Target, a type II toxin-antitoxin system PemK/MazF family toxin from unclassified Algoriphagus (possibly one domain of it): MEGFVKGSNVVVSFPFSDLSASKRRPALVLANAENGDYLLCQITSKSIKDKWAIALPEDQIIEGPLFKESNILANRILTADQRIILYKAGFVDPTFRRKVVEQIIQLIS
Starting antibody Fv, numbered sequentially along each chain: VH: QVQLQESGPGLVAPSQSLSITCTVSGFSVALWAVNWVRQPPGKGLEWLGMIMKLDLTDYNSALKSRLSISKDNSKSQVFLKMNSLHTDDTARYYCARLTEIGLDYWGQGTTLTVSS VL: DIVLTQSPASLSASVGETVTITCRASGNIGDDLAWYQQKQGKSPQLLVYYASNLADGVPSRFSGSGSGTQYSLKINSLQPDDFGSYYCQHLDDNSITFGGGTKLEIK

The two are predicted to dock like this:
């Protein structure tokens, strides 16, 4: 079964508490956490004044459309079951991904 | 390079079923979302549905009872099936890839005519 | 379920003019609105995303604006290549909605 690799941009479904609807949000794949789980880091299109927000320049998107105004939130990490990962939406440059990983290490060190 | 290409029967009689194939290259249909959109002659765009990872589907609620979208990951193909055709289903049918920002690549479309 | 209403349905203009096309959403959709251009006999192409960002390769004479329920696409200094149809589009969590379209014709 084909899965996601580190650096994939994905769209994730977060169900509301009543399960009648969901909110779909982008995320960066940090790792395959095995058994159908993935470690993700949130992406947002909103302007963020957070120490842990890392701007995603459009030239660091190497698969999928080039787009602006995205931030990677190094402090917004989650483990997600593959069933809530709906589709791939792109792929980022490995050097940029490693920069995000370095920020996460700094956060949890 | 990303490409999508639709192929279908061209002409179908009313009350019968439609099957249109979208063949893609340059991306994995196992991982990316593919959408179907139609356009009747001289009219606007109408979204039909999409298929995502793990064969998850969403459909236009007005047409859901008549639509089925499936795929074959090994052949890089996505299929649109529509039952109980009516002349109002005459349209150009497109497949397109969905990303976070919208439908970034479209096929050229294939025309379906529903006529006696 | 969001409904998008475009106006005008059709519009005639001359090369060099500035035109504005509008799209109204039936509920608040924030910046989750895209614009597509469809030239005669061609497939649609993404023009604007997140209400105001130009897709790659789109000339700067195009601009998108708006938020909430009201959105506009402005085309400054129309060129012959700009004539065709324009559609706004919203992606809800489980559906895609297009506006009814605006046909831009050469006067």
């Amino acid at each position: 079964m084909e899965g996601f690799v580190k650096g994939s941009n994905v769209v994730v479904s977060f169900p509301f508490s009543d399960l009648s609807a969901s909110k779909r949000r982008p995320a960066l794949v940090l790792a395959n956490a095995e058994n159908g789980d993935y470690l993700l880091c949130q992406i947002t299109s909103k302007s963020i004044k957070d120490k842990w927000a890392i701007a995603l320049p459009e030239d660091q998107i190497i698969e999928g459309p080039l787009f602006k105004e995205s931030n990677i939130l190094a402090n917004r990490i989650l483990t997600a079951d593959q069933r809530i990962i709906l589709y791939k939406a792109g792929f980022v440059d490995p050097t940029f991904r490693r920069k995000v990983v370095e920020q996460i290490i700094q956060l949890i060190s | 390079q990303v490409q999508l290409q639709e192929s279908g029967p061209g002409l179908v009689a009313p009350s019968q079923s439609l099957s249109i194939t979208c063949t893609v290259s340059g991306f994995s249909v196992a991982l990316w979302a593919v959408n179907w959109v139609r356009q009747p002659p001289g009219k606007g765009l109408e979204w039909l549905g999409m298929i995502m990872k793990l064969d998850l589907t969403d459909y236009n609620s007005a047409l859901k009872s008549r639509l089925s979208i499936s795929k074959d990951n090994s052949k890089s193909q996505v299929f649109l099936k529509m039952n109980s055709l009516h002349t109002d289903d005459t349209a150009r049918y497109y497949c397109a890839r969905l990303t976070e920002i919208g439908l970034d690549y479209w096929g050229q479309g294939t025309t379906l005519t529903v006529s006696s | 379920d969001i409904v998008l209403t475009q106006s005008p349905a059709s519009l005639s203009a001359s090369v060099g003019e500035t035109v504005t096309i509008t799209c109204r959403a039936s509920g608040n959709i924030g910046d989750d609105l895209a614009w597509y251009q469809q030239k005669q006999g061609k497939s649609p192409q993404l023009l604007v995303y997140y209400a105001s960002n130009l897709a790659d390769g789109v000339p700067s004479r195009f601009s998108g604006s708006g938020s909430g329920t009201q959105y506009s696409l402005k085309i400054n200094s129309l060129q012959p290549d700009d004539f065709g149809s324009y559609y706004c589009q919203h992606l809800d969590d489980n559906s895609i909605t297009f506006g009814g379209g605006t046909k831009l014709e050469i006067k």

The structures here are modelled, and every effect on binding is likewise computed, from how a structure prediction model scored the interface; nothing was measured.

### Trial 1: H:L54F / L:N94W

This trial paired H:L54F in CDR-H2 with L:N94W in CDR-L3. Predicted affinity fell, so the starting design remained the running best. H:L54 had rested against target R83; H:F54 covered M1, Q82 and R83. L:N94 had only grazed R24, and L:W94 made similarly marginal contact with S13 and S22. Meanwhile, H:K53 lost its hydrogen bond to Q82. That loss may have outweighed the added aromatic surface, but the pair was never separated.

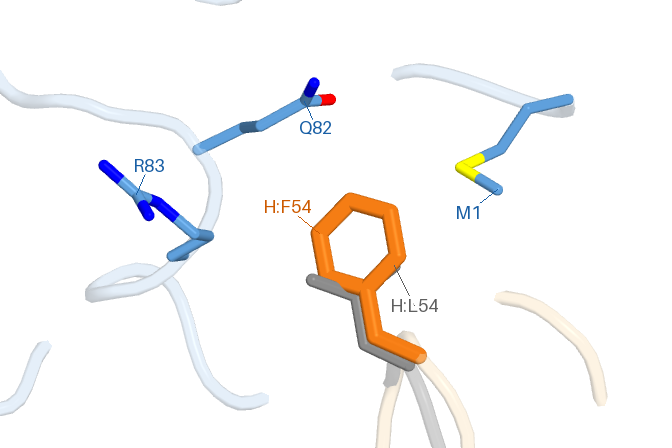
H:L54F with target residues M1, Q82 and R83; the old side chain is gray, the new one orange and the target blue. In every panel, a dashed line is a polar contact in that particular model; the text goes by what most predictions agree on, which may be fewer bonds.

### Trial 2: H:T99S

The single mutation H:T99S, in CDR-H3, underperformed the running best in silico and was not kept. Both the old threonine and the new serine sat against target P65, and no other contact changed. Serine is threonine without a methyl group, so a likely reason is that it offers less nonpolar surface to the proline. The contact list alone doesn't show a difference.

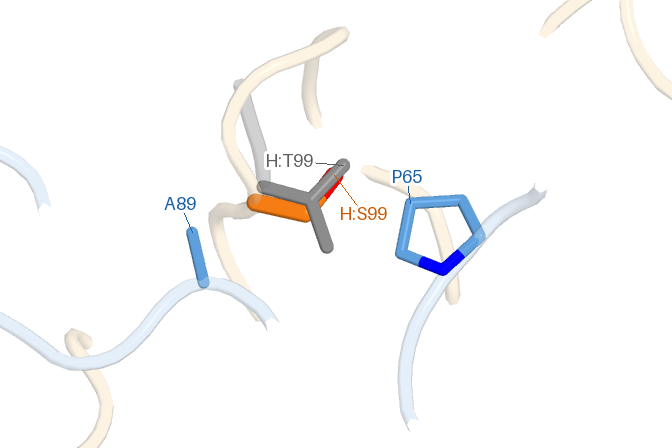
H:T99S with target residues P65 and A89.

### Trial 3: H:I101P

H:I101P, also in CDR-H3, left predicted affinity about where it was, and the running best stood. H:I101 had touched target P65 and F67; H:P101 kept only P65. Around it, H:R97 formed a salt bridge with E63, H:E100 reached V11 and L:Y49 moved onto P65. Against that, H:W32 lost G90, while L:Y49 lost F67 and its side-chain hydrogen bond to the backbone of K68. The gains and losses may roughly have cancelled.

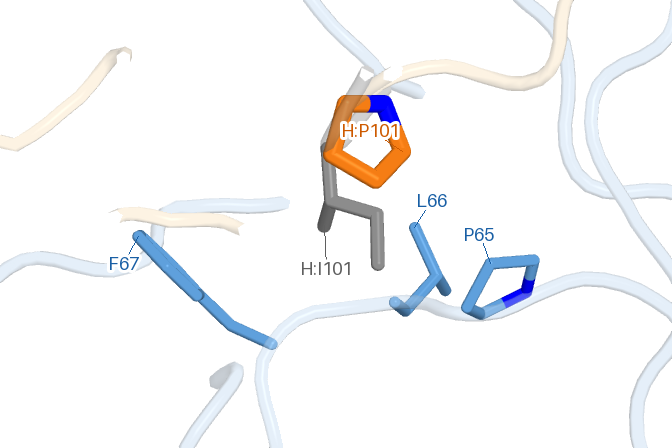
H:I101P with target residues P65, L66 and F67.

### Trial 4: L:D93T

With L:D93T, in CDR-L3, the modelled interaction was essentially unchanged in strength, so the mutation was not carried forward. L:D93 had lain against target S22 and K23, with hydrogen bonds to R24 from its backbone and to the backbone of R24 from its side chain. L:T93 kept the first bond, and its side chain bonded to the backbone of S22 instead. L:L91 also came to rest on R24. Threonine is polar too, which may be why the swap was tolerated.

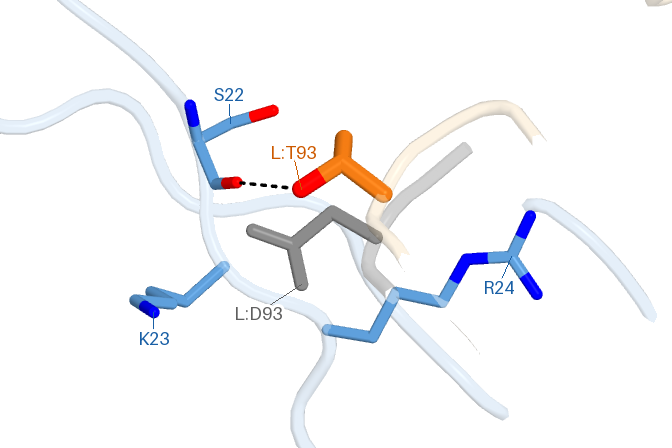
L:D93T with target residues S22, K23 and R24.

### Trial 5: H:S28K / H:A33F

Two CDR-H1 mutations, H:S28K and H:A33F, came together here. Predicted affinity dropped sharply, and the running best stayed put. Before, H:S28 had hydrogen-bonded to target E2 and H:A33 had sat against Y87. Afterwards the model could not place the antibody reliably on the target, so there are no new contacts to compare. Phenylalanine is far bulkier than alanine and may not fit beside Y87, but nothing here separates its effect from that of H:S28K.

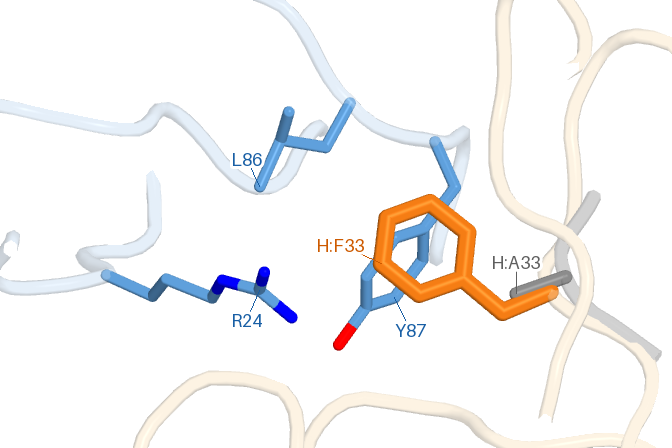
H:A33F laid onto the earlier design's pose, with target residues R24, L86 and Y87.

### Trial 6: H:M52L / H:E100G

H:M52L in CDR-H2 and H:E100G in CDR-H3 together gave no real change in predicted affinity, and neither was kept. H:L52 held the same two target residues as H:M52, L86 and Y87, plausibly because both side chains are nonpolar and similar in size. H:E100 had touched P26 and F67, whereas H:G100 made only marginal contacts. H:I101 and L:Y49 let go of F67, but L:Y50 picked it up, and H:R97 gained a salt bridge with E63.

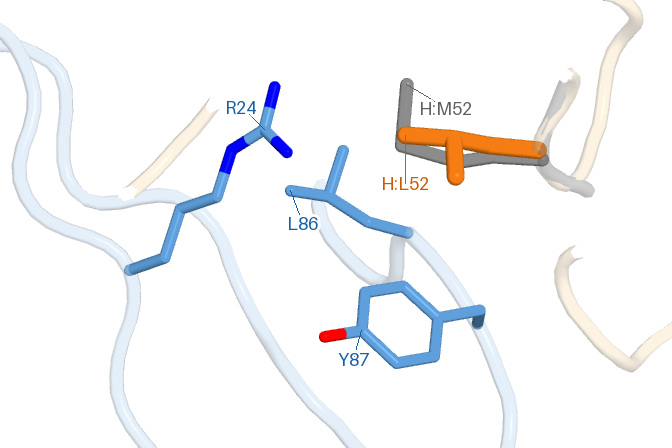
H:M52L with target residues R24, L86 and Y87.

### Trial 7: H:D58E / H:L98M

This pair joined H:D58E in CDR-H2 to H:L98M in CDR-H3. It outperformed the running best in silico, so both mutations were carried forward. The contacts don't explain why. H:D58 had formed a salt bridge with target R24, and H:E58 made no steady contact at all. H:M98 rested on Y87 just as H:L98 had. L:D93 also lost its side-chain hydrogen bond to the backbone of R24. The gain belongs to the pair, with no way to share it out.

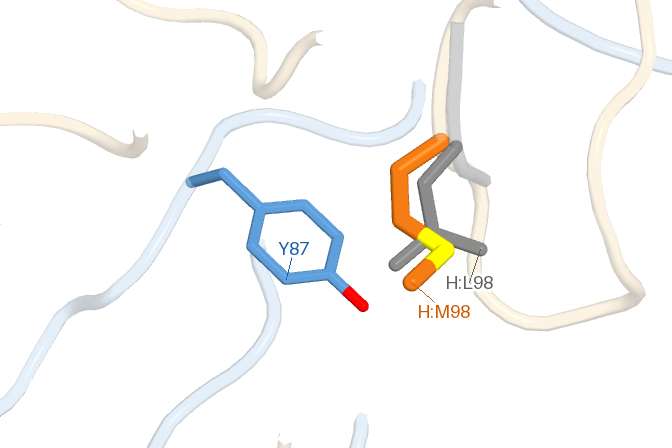
H:L98M with target residue Y87.

### Trial 8: H:L56K / H:E100F

H:L56K in CDR-H2 was combined with H:E100F in CDR-H3. Predicted affinity rose, and both became part of the running best. H:L56 had made only slight contact with target L86, while H:K56 settled against it. H:E100 had touched P26 alone; H:F100 spread over V11, P26, F67 and A89. H:L54 also gained Q82. A large nonpolar ring probably suits this mostly nonpolar patch better than a charged glutamate, though H:L56K may have contributed.

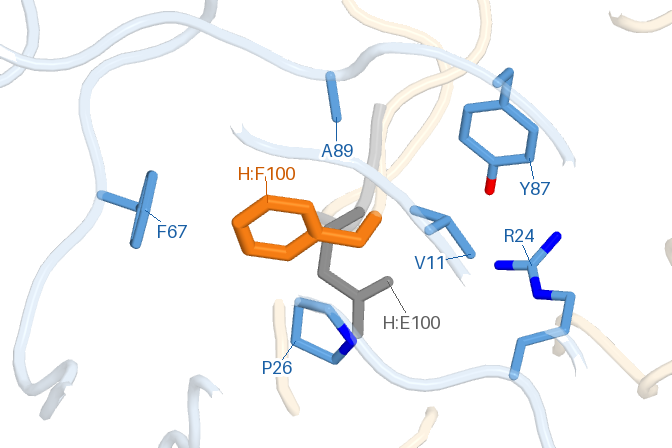
H:E100F with target residues V11, R24, P26, F67, Y87 and A89.

### Trial 9: H:L31P / H:W32R

H:L31P and H:W32R changed neighbouring positions in CDR-H1. The modelled interaction became much weaker, and the running best was retained. H:P31 kept target F4, K88 and the backbone pairing with K88, but lost E2 and G3. H:W32 had covered E63, K88, A89 and G90. H:R32 gained a salt bridge with E63 and a side-chain hydrogen bond to the backbone of A89, yet it placed a positive charge near that of K88. This repulsion, with the lost aromatic surface, may explain part of the drop; the two mutations weren't tested apart.

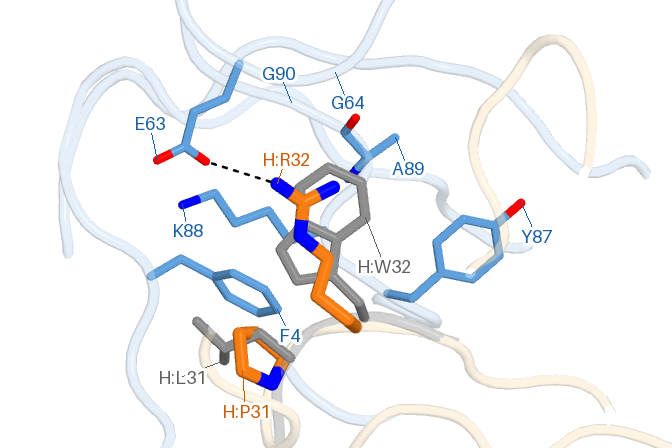
H:W32R and H:L31P with target residues F4, E63, G64, Y87, K88, A89 and G90.

### Trial 10: H:S28N / L:L91D

Here H:S28N in CDR-H1 was made alongside L:L91D in CDR-L3. Predicted affinity held steady, so the running best did not change. H:N28 kept the hydrogen bond to target E2 that H:S28 had made, as another small polar side chain might. L:L91 had rested on R24, but L:D91 had no steady contact, despite a charge opposite to arginine's. L:D93 moved against R24 instead, and H:L54 lost Q82.

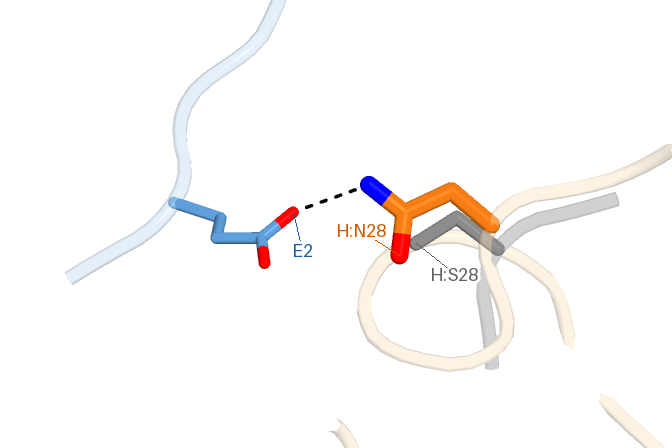
H:S28N with target residue E2.

### Trial 11: H:R97V

H:R97V, at the start of the CDR-H3 contact region, caused a large fall in predicted affinity and was dropped. The direct contacts don't account for it: H:R97 had only brushed target G64 and P65, and H:V97 touched nothing steadily. One possible clue is that H:R97 formed a salt bridge with E63 in trials 3 and 6. Valine has no charge and could not do that.

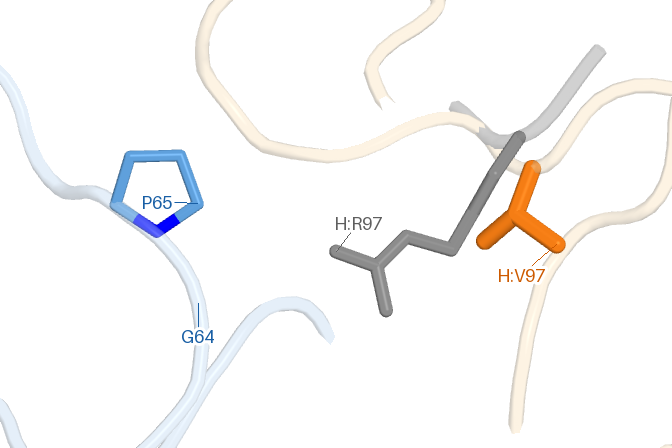
H:R97V with target residues G64 and P65.

### Trial 12: H:I101Y

The mutation H:I101Y, in CDR-H3, strengthened the modelled interaction and joined the running best. H:I101 had touched target P65; H:Y101 covered P65 and L66, perhaps simply because it is larger. Elsewhere, H:R97 formed its salt bridge with E63, and H:F100 gained both packing against R24 and a backbone hydrogen bond to it. L:Y49 lost F67 and its side-chain hydrogen bond to the backbone of K68, so the improvement came despite a cost on the light chain.

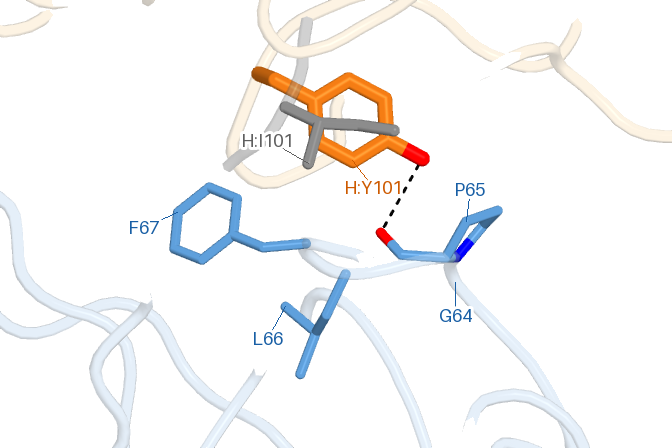
H:I101Y with target residues G64, P65, L66 and F67.

### Trial 13: H:K53Y

H:K53Y, in CDR-H2, increased predicted affinity and was carried forward. H:K53 had lain against target F4, hydrogen-bonded to Q82 and paired backbone to backbone with L86. H:Y53 preserved all three and added contact with Q82 and I85. H:K56 also gained a side-chain hydrogen bond to the backbone of I85. Tyrosine combines an aromatic ring with a polar hydroxyl, which probably suits a spot offering both nonpolar and polar neighbours.

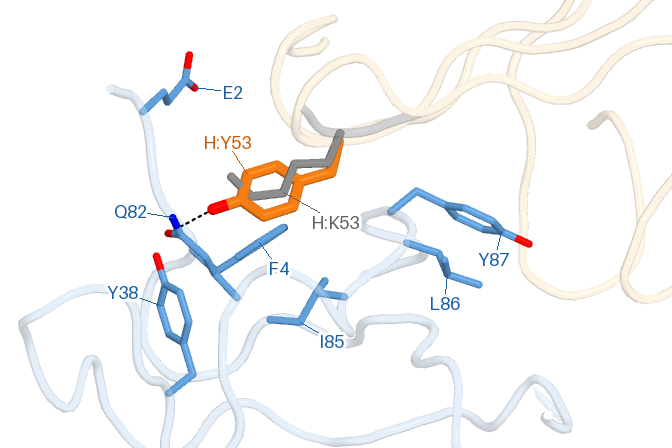
H:K53Y with target residues E2, F4, Y38, Q82, I85, L86 and Y87.

### Trial 14: H:F100L / H:Y101N

H:F100L and H:Y101N altered adjacent CDR-H3 residues, and predicted affinity barely moved; the running best stayed. H:F100 had covered target V11, R24, R25, P26 and F67. H:L100 kept P26 and F67, added L66, and made backbone hydrogen bonds to R24 and Y87. H:Y101 had held L66 and F67, with a side-chain hydrogen bond to the backbone of F67, whereas H:N101 held nothing steadily. The new backbone bonds may have offset some of that loss.

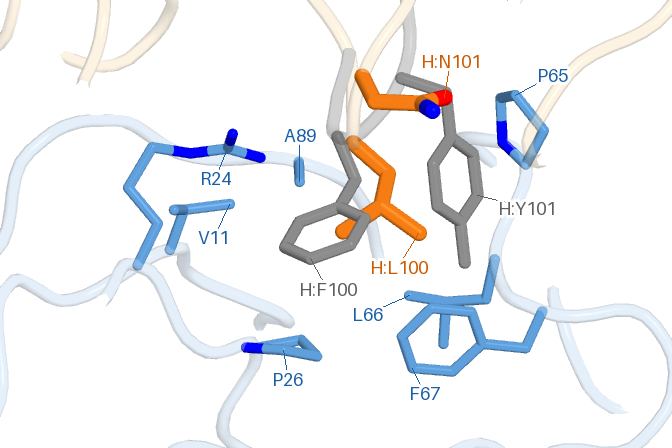
H:F100L and H:Y101N with target residues V11, R24, P26, P65, L66, F67 and A89.

### Trial 15: L:L54R

L:L54R, in CDR-L2, made no clear difference to predicted affinity and was not adopted. Neither the leucine nor the arginine had a steady contact with the target, which probably explains the flat result. The one recorded change was elsewhere: L:D93 lost its backbone hydrogen bond to target R24.

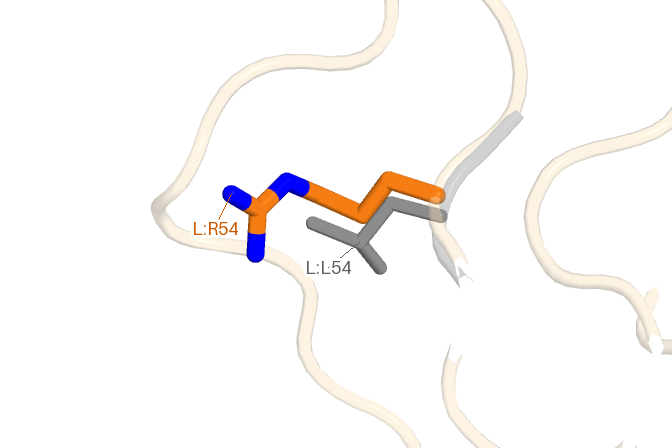
L:L54R, with no target residue close enough to be drawn.

### Trial 16: H:Y53H / H:Y101I

H:Y53H in CDR-H2 and H:Y101I in CDR-H3 were tried together, the latter restoring the starting residue. The result was level with the running best in silico, which therefore stood. H:H53 kept target F4, Q82 and the backbone pairing with L86, and swapped the hydrogen bond to Q82 for a side-chain one to the backbone of I85. H:I101 kept L66 and touched P65, but lost F67. Histidine is also aromatic and polar, so it may replace tyrosine fairly well. Why undoing H:I101Y cost nothing here is unclear.

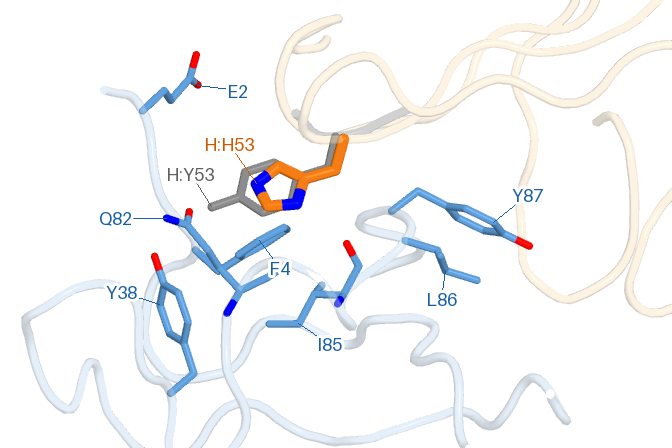
H:Y53H with target residues E2, F4, Y38, Q82, I85, L86 and Y87.

### Trial 17: L:L54V

L:L54V returned to the same CDR-L2 position, and again predicted affinity was about the same, leaving the running best in place. L:L54 had no steady target contact, and L:V54 made only a marginal one with target K68. A side chain this peripheral probably has little influence.

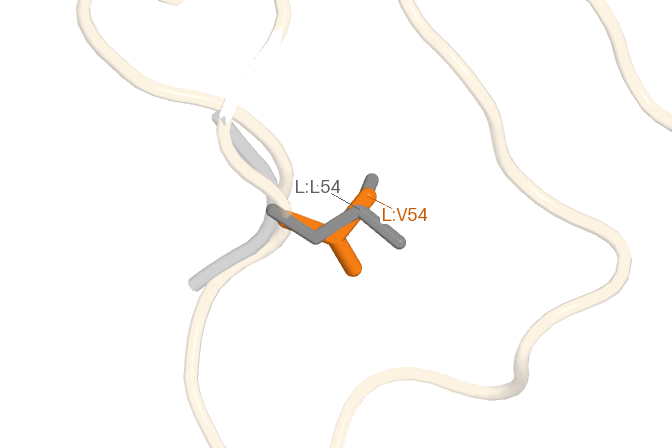
L:L54V, with no target residue close enough to be drawn.

### Trial 18: H:F100Y / H:Y101E

H:F100Y and H:Y101E, both in CDR-H3, left the modelled interaction about as strong as before and were not kept. H:Y100 still covered target V11, P26 and F67, added L66, and made backbone hydrogen bonds to R24 and Y87. H:E101 merely skimmed R24, giving up L66, F67 and the bond to the backbone of F67. Tyrosine retains phenylalanine's ring, which may have helped hold the level.

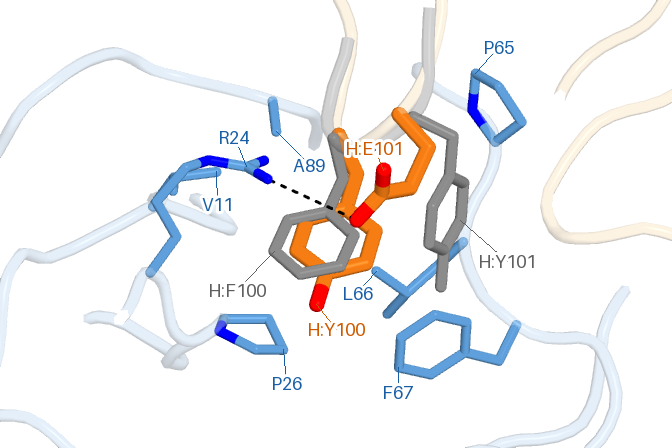
H:F100Y and H:Y101E with target residues V11, R24, P26, P65, L66, F67 and A89.

The overall best is the design from trial 13, carrying H:K53Y, H:L56K, H:D58E, H:L98M, H:E100F and H:I101Y. Its predicted affinity is far above that of the start.

Final design: VH: QVQLQESGPGLVAPSQSLSITCTVSGFSVALWAVNWVRQPPGKGLEWLGMIMYLDKTEYNSALKSRLSISKDNSKSQVFLKMNSLHTDDTARYYCARMTFYGLDYWGQGTTLTVSS VL: DIVLTQSPASLSASVGETVTITCRASGNIGDDLAWYQQKQGKSPQLLVYYASNLADGVPSRFSGSGSGTQYSLKINSLQPDDFGSYYCQHLDDNSITFGGGTKLEIK

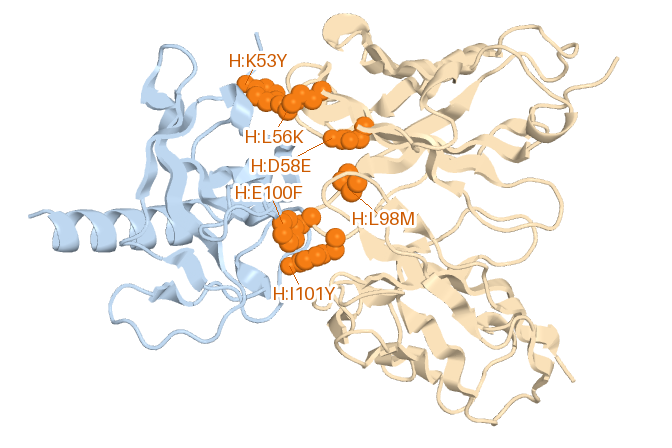
The whole final complex, with the target pale blue, the binder pale orange and the side chains that differ from the start shown as orange spheres.

### What this target wants from a binder

The predictions favor a heavy chain that does most of the work. At H:53, use tyrosine, which improved on lysine by itself; histidine looked tolerable, though only in a pair. At H:100, a nonpolar or aromatic side chain suits the patch around target V11, P26 and F67, but phenylalanine's gain came together with H:L56K. At H:101, tyrosine beat isoleucine when tested alone, yet later paired replacements cost nothing, so treat it as helpful rather than essential.

Keep arginine at H:97, near target E63, and threonine at H:99, against P65. Leave H:L31 and H:W32 intact beside F4 and K88, and be wary of adding positive charge near K88. Avoid bulk at H:33 and changes to H:L54, with the caution that both warnings rest on paired mutations. H:D58E and H:L98M are worth keeping as a pair, for reasons the contacts don't reveal.

On the light chain, L:93 accepted threonine and L:54 accepted arginine or valine without clear benefit, so the predictions give little reason to spend effort there.